Biochemist: The target is enamine/imine deaminase from Mycolicibacterium neoaurum: MTTVNPAAIAPPMGAFSHVAILPHTSTAAYISGQIGADVTGELVSENCYEQTLQAFANIEAIVSHLDVDPSAIVKLLTLVVGTDGFTEFARARDEVFRRWYPTGRYPAHSAATVSELAAPGLKVEIEAVVALPR

The starting nanobody, numbered sequentially like the target, is: QVQLQESGGGLVQAGGSLRLSCAASGSISSARAVGWYRQAPGKQRELVAAILSNGRTAYANSVKGRFTISRDNAANTVYLQMNSLKPEDTAVYYCNVIIPRGVYRGDHYWGQGTQVTVSS

A model of the two together, with the target as the first chain:
Amino acid sequence: MTTVNPAAIAPPMGAFSHVAILPHTSTAAYISGQIGADVTGELVSENCYEQTLQAFANIEAIVSHLDVDPSAIVKLLTLVVGTDGFTEFARARDEVFRRWYPTGRYPAHSAATVSELAAPGLKVEIEAVVALPR
Amino acid sequence: QVQLQESGGGLVQAGGSLRLSCAASGSISSARAVGWYRQAPGKQRELVAAILSNGRTAYANSVKGRFTISRDNAANTVYLQMNSLKPEDTAVYYCNVIIPRGVYRGDHYWGQGTQVTVSS
Repeated sequence: MTTVNPAAIAPPMGAFSHVAILPHTSTAAYISGQIGADVTGELVSENCYEQTLQAFANIEAIVSHLDVDPSAIVKLLTLVVGTDGFTEFARARDEVFRRWYPTGRYPAHSAATVSELAAPGLKVEIEAVVALPR
Repeated sequence: QVQLQESGGGLVQAGGSLRLSCAASGSISSARAVGWYRQAPGKQRELVAAILSNGRTAYANSVKGRFTISRDNAANTVYLQMNSLKPEDTAVYYCNVIIPRGVYRGDHYWGQGTQVTVSS
């Protein structure tokens, strides 16, 4: 992917790029929101930090199944629940992104806090758009 | 309310095989998952293999192709066939059953564990 941070707007003040461009020859794959549940369907923790690590691990497993790696992720959207939400998400994200994006070239990313997610105990949900080579 | 009893552990040379069994005291037909975890000294407990409620199996990457999980519903028993064993498979192996309490929450039942030791 190609990332762009136009000089006409403020530089990114976080772990994201303003624009990520899907290569012309790529197919876009849309990953449904991933939560902090493991392969058995169990929440790994009541804690947003640990649920975020698991949600990203689920995304990593999905992109690996598609024969790509996290560098093929062009867009993320993150929804976080609770008073410890965004801070705990950000801590987990920074750990994961040090491994995924060691050069600091990040996908586009929107993140927000919400009142609740679809089931009790969910603290984070992360969806992704991925570029698959033709 | 589910009691689990593992058996079949022991000492085996690298390249060898073992078959673990886990007998359950009650029906496990309603389980979200039945499976095996392992814990090596100084490490966290990790999933090895599971049978999910839809019948699909899941395996840790480190054991794929070498280990096979199965169950006998009539006997209320879960098995783990472990082939091509390596020293890094050395751990205490725990049987686990998850009975649903909510969509993403369940009650975990654990056996006492059985030691598997693989010598080089």

Structural biologist: However plausible, these structures and binding effects are computed, not measured.

Biochemist: The binder's Ala50 in CDR2 grazes target Thr40, and its Arg105 in CDR3 forms a salt bridge with target Glu46. A50G+R105H: keep or toss?

Structural biologist: Toss; predicted binding worsens. No reliable complex emerges. Histidine, shorter and mostly neutral, probably cannot maintain the bridge, though the glycine may also hurt.

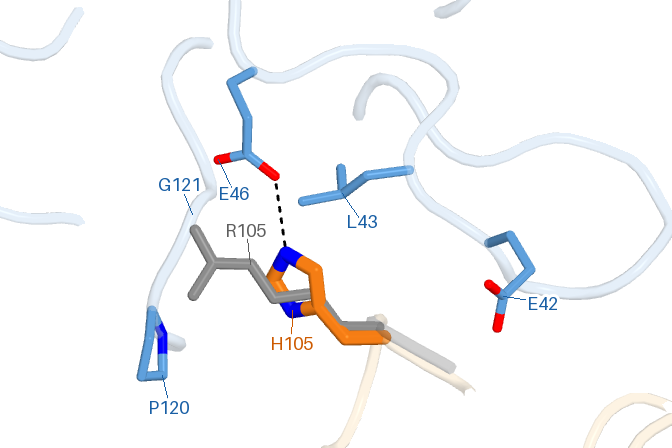
R105H near target Glu42 and Glu46, with the old side chain gray, the new orange and target residues blue. Dashes in these pictures mark polar contacts in a single prediction; some don't hold up in repeat predictions, and the text doesn't count them.

Biochemist: Binder Ala58 in CDR2 touches target Val39. In CDR3, Tyr104 nestles against target Ile35, Leu43, Ala119 and Leu122, with a backbone-to-backbone hydrogen bond to Leu43. Should A58K+Y104D go into affinity maturation?

Structural biologist: No; it is predicted to undermine binding severely. The mutant's placement is uncertain, but both replacements bring charge to nonpolar surfaces, which is probably costly.

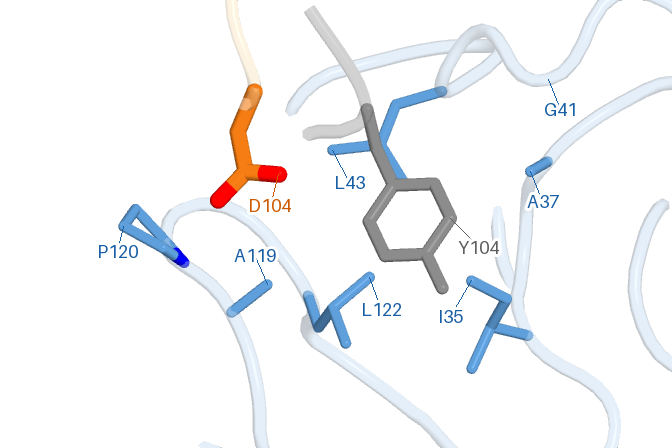
Y104D, overlaid on the earlier pose, near target Ile35, Leu43 and Leu122.

Biochemist: Y104S+H108N changes that tyrosine and CDR3's His108, which hydrogen-bonds to target Glu42. With only those differences, would binding remain the same?

Structural biologist: No, it is expected to fall sharply, with no convincing pose. Serine likely leaves the hydrophobic patch uncovered, and asparagine may miss the glutamate.

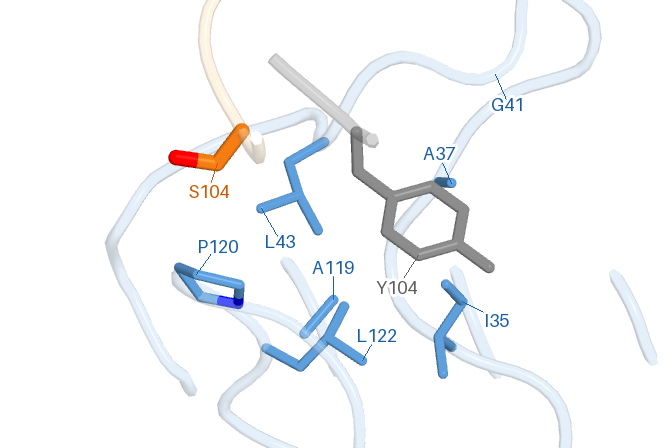
Y104S, overlaid on the earlier pose, beside target Leu43 and Ala119.

Biochemist: What does A58V+Y104R do to binding, given the old contacts with target Val39 and that patch?

Structural biologist: It greatly weakens predicted binding, leaving the contacts unresolved. Arginine is large, but its charged tip seems a poor substitute for an aromatic ring; valine's share is unknown.

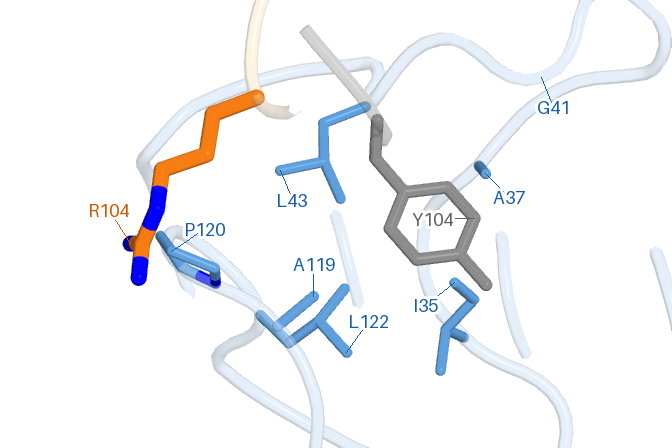
Y104R, overlaid on the earlier pose, near target Ile35 and Leu122.

Biochemist: In CDR1, Arg32 lies against target Thr40 and Gly41 and pairs with Glu42, while binder Ala33 touches Thr40. What is the expected outcome of R32S+A33G?

Structural biologist: Likely much impaired, with no dependable docking. Shrinking both side chains presumably sacrifices the salt bridge and the fit against this loop.

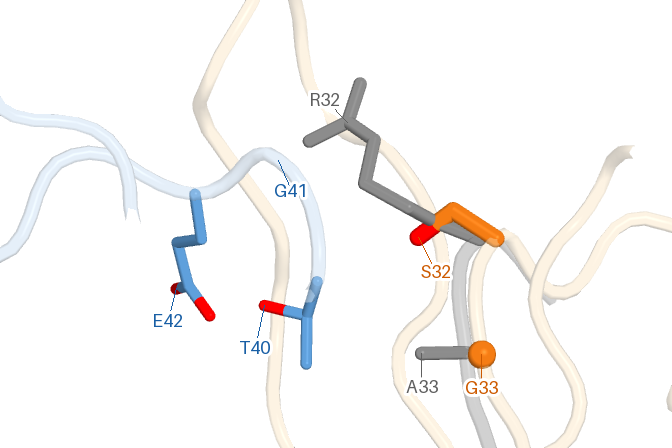
R32S+A33G beside target Thr40, Gly41 and Glu42.

Biochemist: A33V+Y104N alters the binder's contacts with target Thr40 and the hydrophobic patch. Keep or toss?

Structural biologist: Toss; modelled binding is far worse, and no clear arrangement appears. Asparagine is probably too small and polar for the patch, while valine might crowd the threonine.

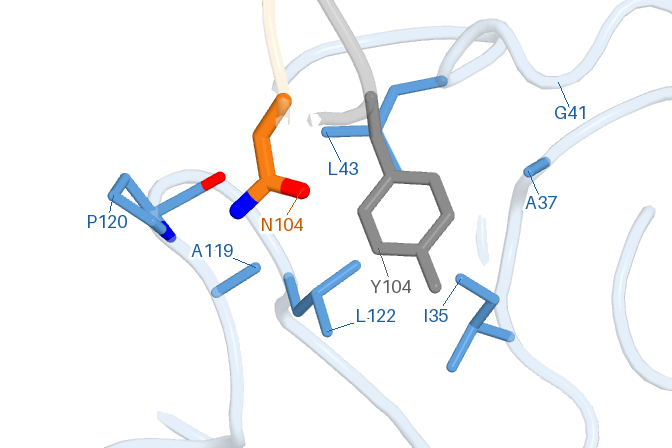
Y104N, overlaid on the earlier pose, near target Leu43 and Leu122.

Biochemist: Binder Arg32 pairs with target Glu42, and CDR3's Val103 only brushes target Gly41 and Ala119. Should R32K+V103P go into affinity maturation?

Structural biologist: Yes; it boosts predicted binding and becomes the template for further replacements. Lys32 keeps the salt bridge, touches target Gly41 and hydrogen-bonds to its backbone. Pro103 settles against target Ala119 and may stiffen CDR3. Either could explain the gain.

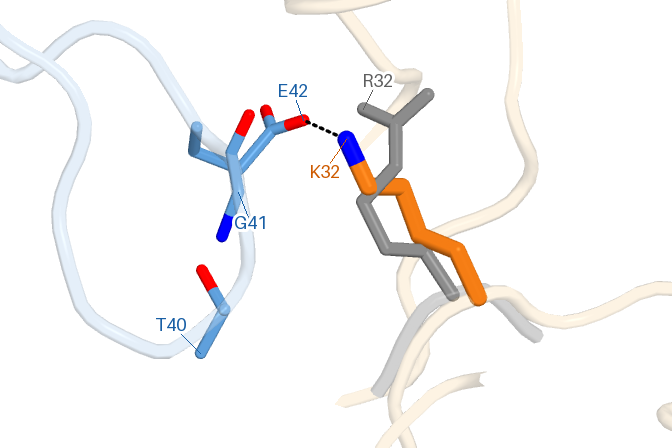
R32K beside target Thr40, Gly41 and Glu42.

Biochemist: Binder Tyr104 covers the patch, and nearby Gly106 hydrogen-bonds through its backbone to target Glu42. If Y104V+G106A were the only difference from the template, would binding hold?

Structural biologist: No, computed binding drops steeply, without a trustworthy pose. Valine is hydrophobic but probably lacks the ring's reach, and alanine may distort a backbone shape that glycine allows.

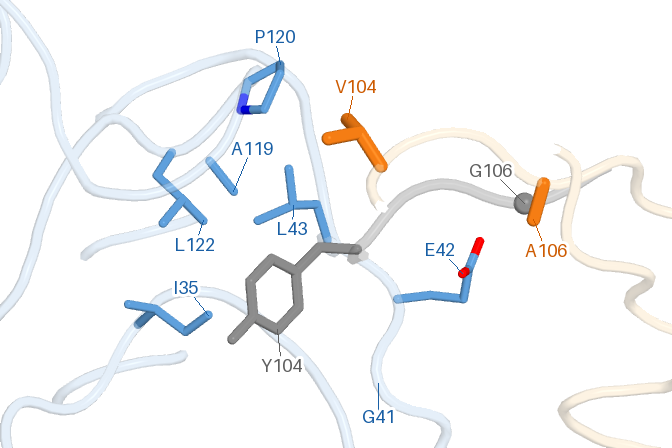
Y104V+G106A, overlaid on the earlier pose, near target Glu42 and Leu43.

Biochemist: At those same two contacts, what does Y104F+G106Y do?

Structural biologist: It weakens predicted binding greatly, and the interface is undefined. Phenylalanine keeps the ring, so I suspect the bulk replacing glycine, but the lost hydroxyl could matter too.

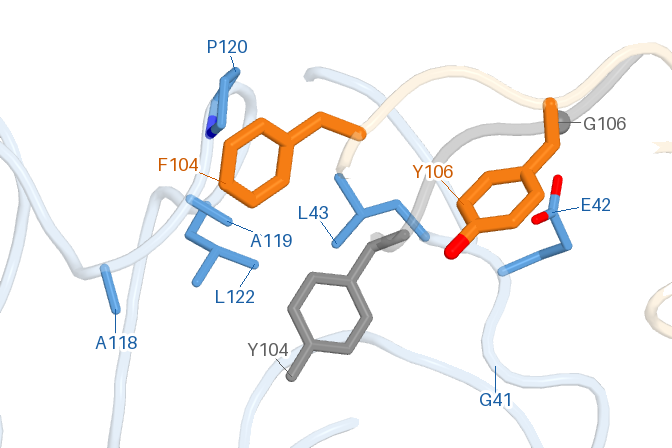
Y104F+G106Y, overlaid on the earlier pose, near target Glu42, Leu43 and Ala119.

Biochemist: CDR2's Leu52 rests on target Val39 and Thr40, and CDR3's Ile98 on target Thr40 and Glu42. What do you expect from L52I+I98Y?

Structural biologist: Binding is predicted to be far below the template's, with no credible complex. Tyrosine may be too bulky against this loop, and isoleucine branches closer to the backbone than leucine, possibly altering the fit.

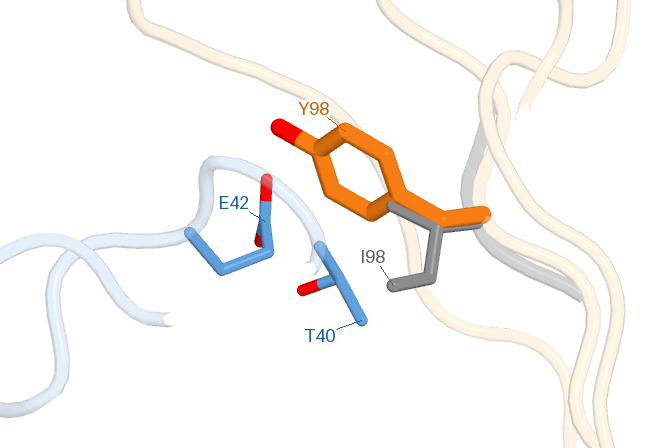
I98Y, overlaid on the earlier pose, beside target Thr40 and Glu42.

Biochemist: L52S+G106L replaces that leucine and the glycine bonded to target Glu42. Keep or toss?

Structural biologist: Toss; predicted binding suffers badly, and the binder has no settled position. Serine offers less nonpolar surface, while a leucine side chain may obstruct CDR3's close approach to the glutamate.

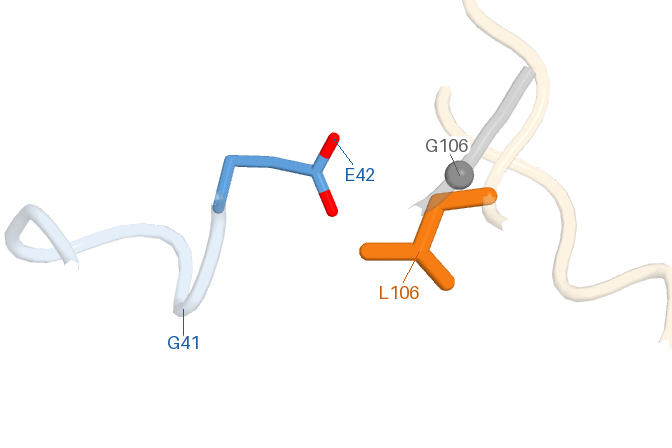
G106L, overlaid on the earlier pose, beside target Gly41 and Glu42.

Biochemist: In CDR2, Asn54 makes no lasting target contact, and Ala58 touches target Val39. Does N54D+A58P belong in affinity maturation?

Structural biologist: Yes; modelled binding improves, so this becomes the template. Pro58 still touches target Val39, and Asp54 has no consistent partner. The contacts don't explain the gain, although proline might steady the backbone.

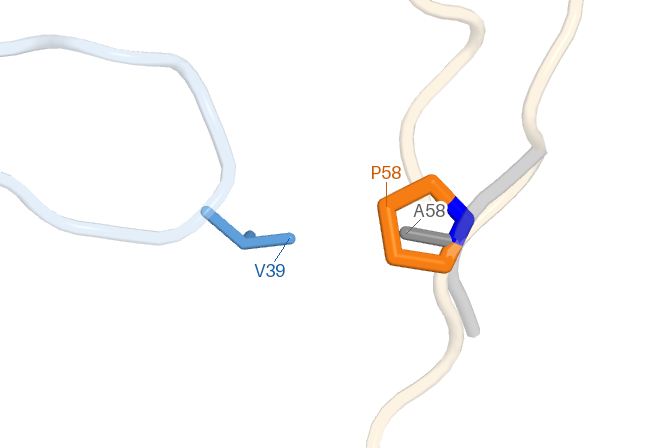
A58P beside target Val39.

Biochemist: Binder Leu52 now rests only on target Thr40, and Tyr104 still covers the patch. Would binding stay the same with L52A+Y104T?

Structural biologist: No, a large decrease is predicted, and the new contacts cannot be assigned. Both replacements shrink side chains, presumably giving up hydrophobic packing.

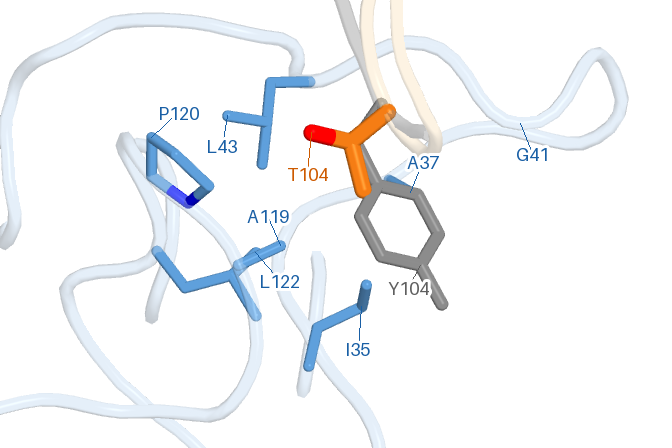
Y104T near target Ile35, Leu43, Ala119 and Leu122.

Biochemist: Binder Leu52 and Ile98 both touch target Thr40, and the isoleucine also meets target Glu42. What does L52I+I98R do to binding?

Structural biologist: It weakens predicted binding. Ile52 retains the Thr40 contact, while Arg98 hydrogen-bonds to that threonine's backbone and side chain and forms a salt bridge with Glu42. Binder Arg56 also gains a hydrogen bond to target Val39's backbone. Yet binder Lys32 loses its hold on target Gly41 and Glu42. The two positive side chains may compete for one glutamate, so the new bonds come at a price.

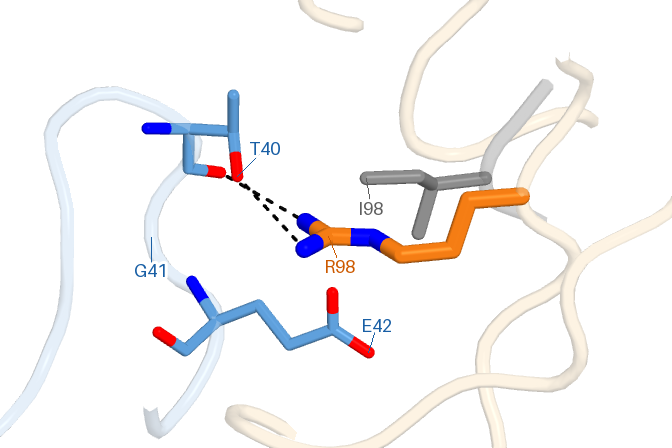
I98R beside target Thr40, Gly41 and Glu42.

Biochemist: The template's Lys32 engages target Gly41 and Glu42, and its Ile98 leans on target Thr40 and Glu42. What is expected of K32E+I98Y?

Structural biologist: Likely severely impaired, with no reliable predicted pose. The new glutamate should repel target Glu42, and tyrosine may again crowd the loop.

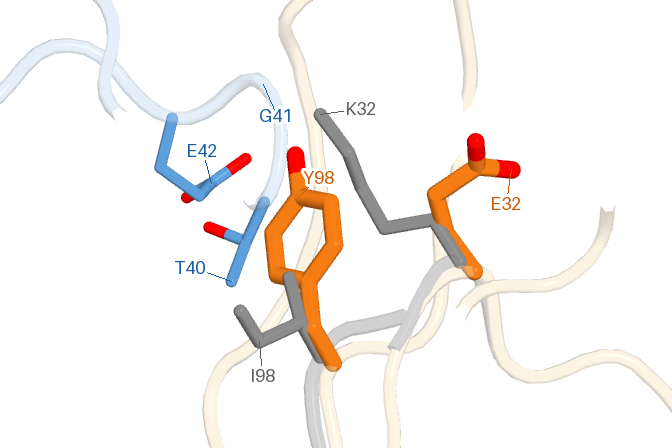
K32E+I98Y, overlaid on the earlier pose, beside target Thr40, Gly41 and Glu42.

Biochemist: Binder Leu52 touches target Thr40, while CDR3's Gly102 has no regular partner. L52N+G102E: keep or toss?

Structural biologist: Keep; predicted binding improves, making this the template. Asn52 hydrogen-bonds to target Val39's backbone, and Glu102 lies against target Pro120. An amide suits exposed loop backbone, and glutamate adds contact surface that glycine lacks, but their contributions cannot be separated.

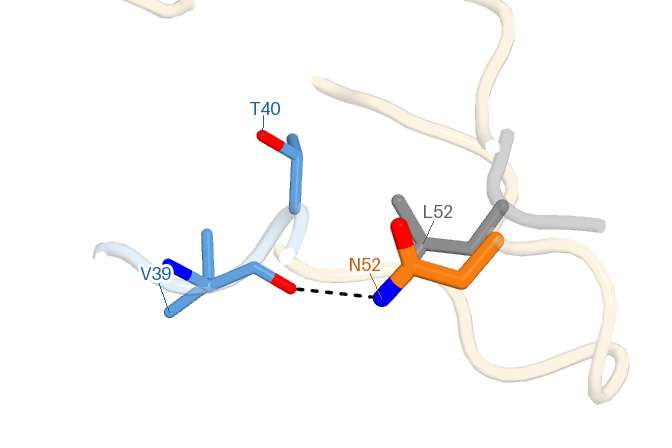
L52N beside target Val39 and Thr40.

Biochemist: Which design is best overall?

Structural biologist: The one carrying R32K+L52N+N54D+A58P+G102E+V103P. It is predicted to bind far better than the start, with moderate confidence in its interface: QVQLQESGGGLVQAGGSLRLSCAASGSISSAKAVGWYRQAPGKQRELVAAINSDGRTPYANSVKGRFTISRDNAANTVYLQMNSLKPEDTAVYYCNVIIPREPYRGDHYWGQGTQVTVSS

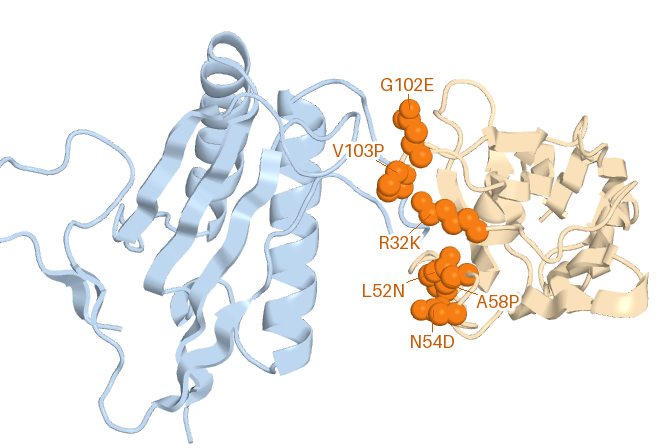
The final complex, with the target pale blue, the binder pale orange and changed side chains as orange spheres.

Biochemist: So what does this target want from a binder?

Structural biologist: The predictions favor a tyrosine at binder position 104, covering target Ile35, Leu43, Ala119 and Leu122. Every mutant replacing it fares far worse, though each carries a second replacement. Around target Glu42, they favor the binder's positive Lys32, nonpolar Ile98, compact Gly106 and hydrogen-bonding His108. Binder Arg105 supplies the positive partner for target Glu46.

Along target Val39 and Thr40, modest side chains seem to suit the binder: Ala33 and Pro58 for packing, and Asn52 for a hydrogen bond to the backbone. Its Glu102 and Pro103 extend the contact over target Pro120 and Ala119.

With the caution that all replacements come in pairs, the predictions argue against small or charged residues at binder position 104, any side chain at 106, losing the positive charge at 32 or 105, and tyrosine or a competing arginine at 98.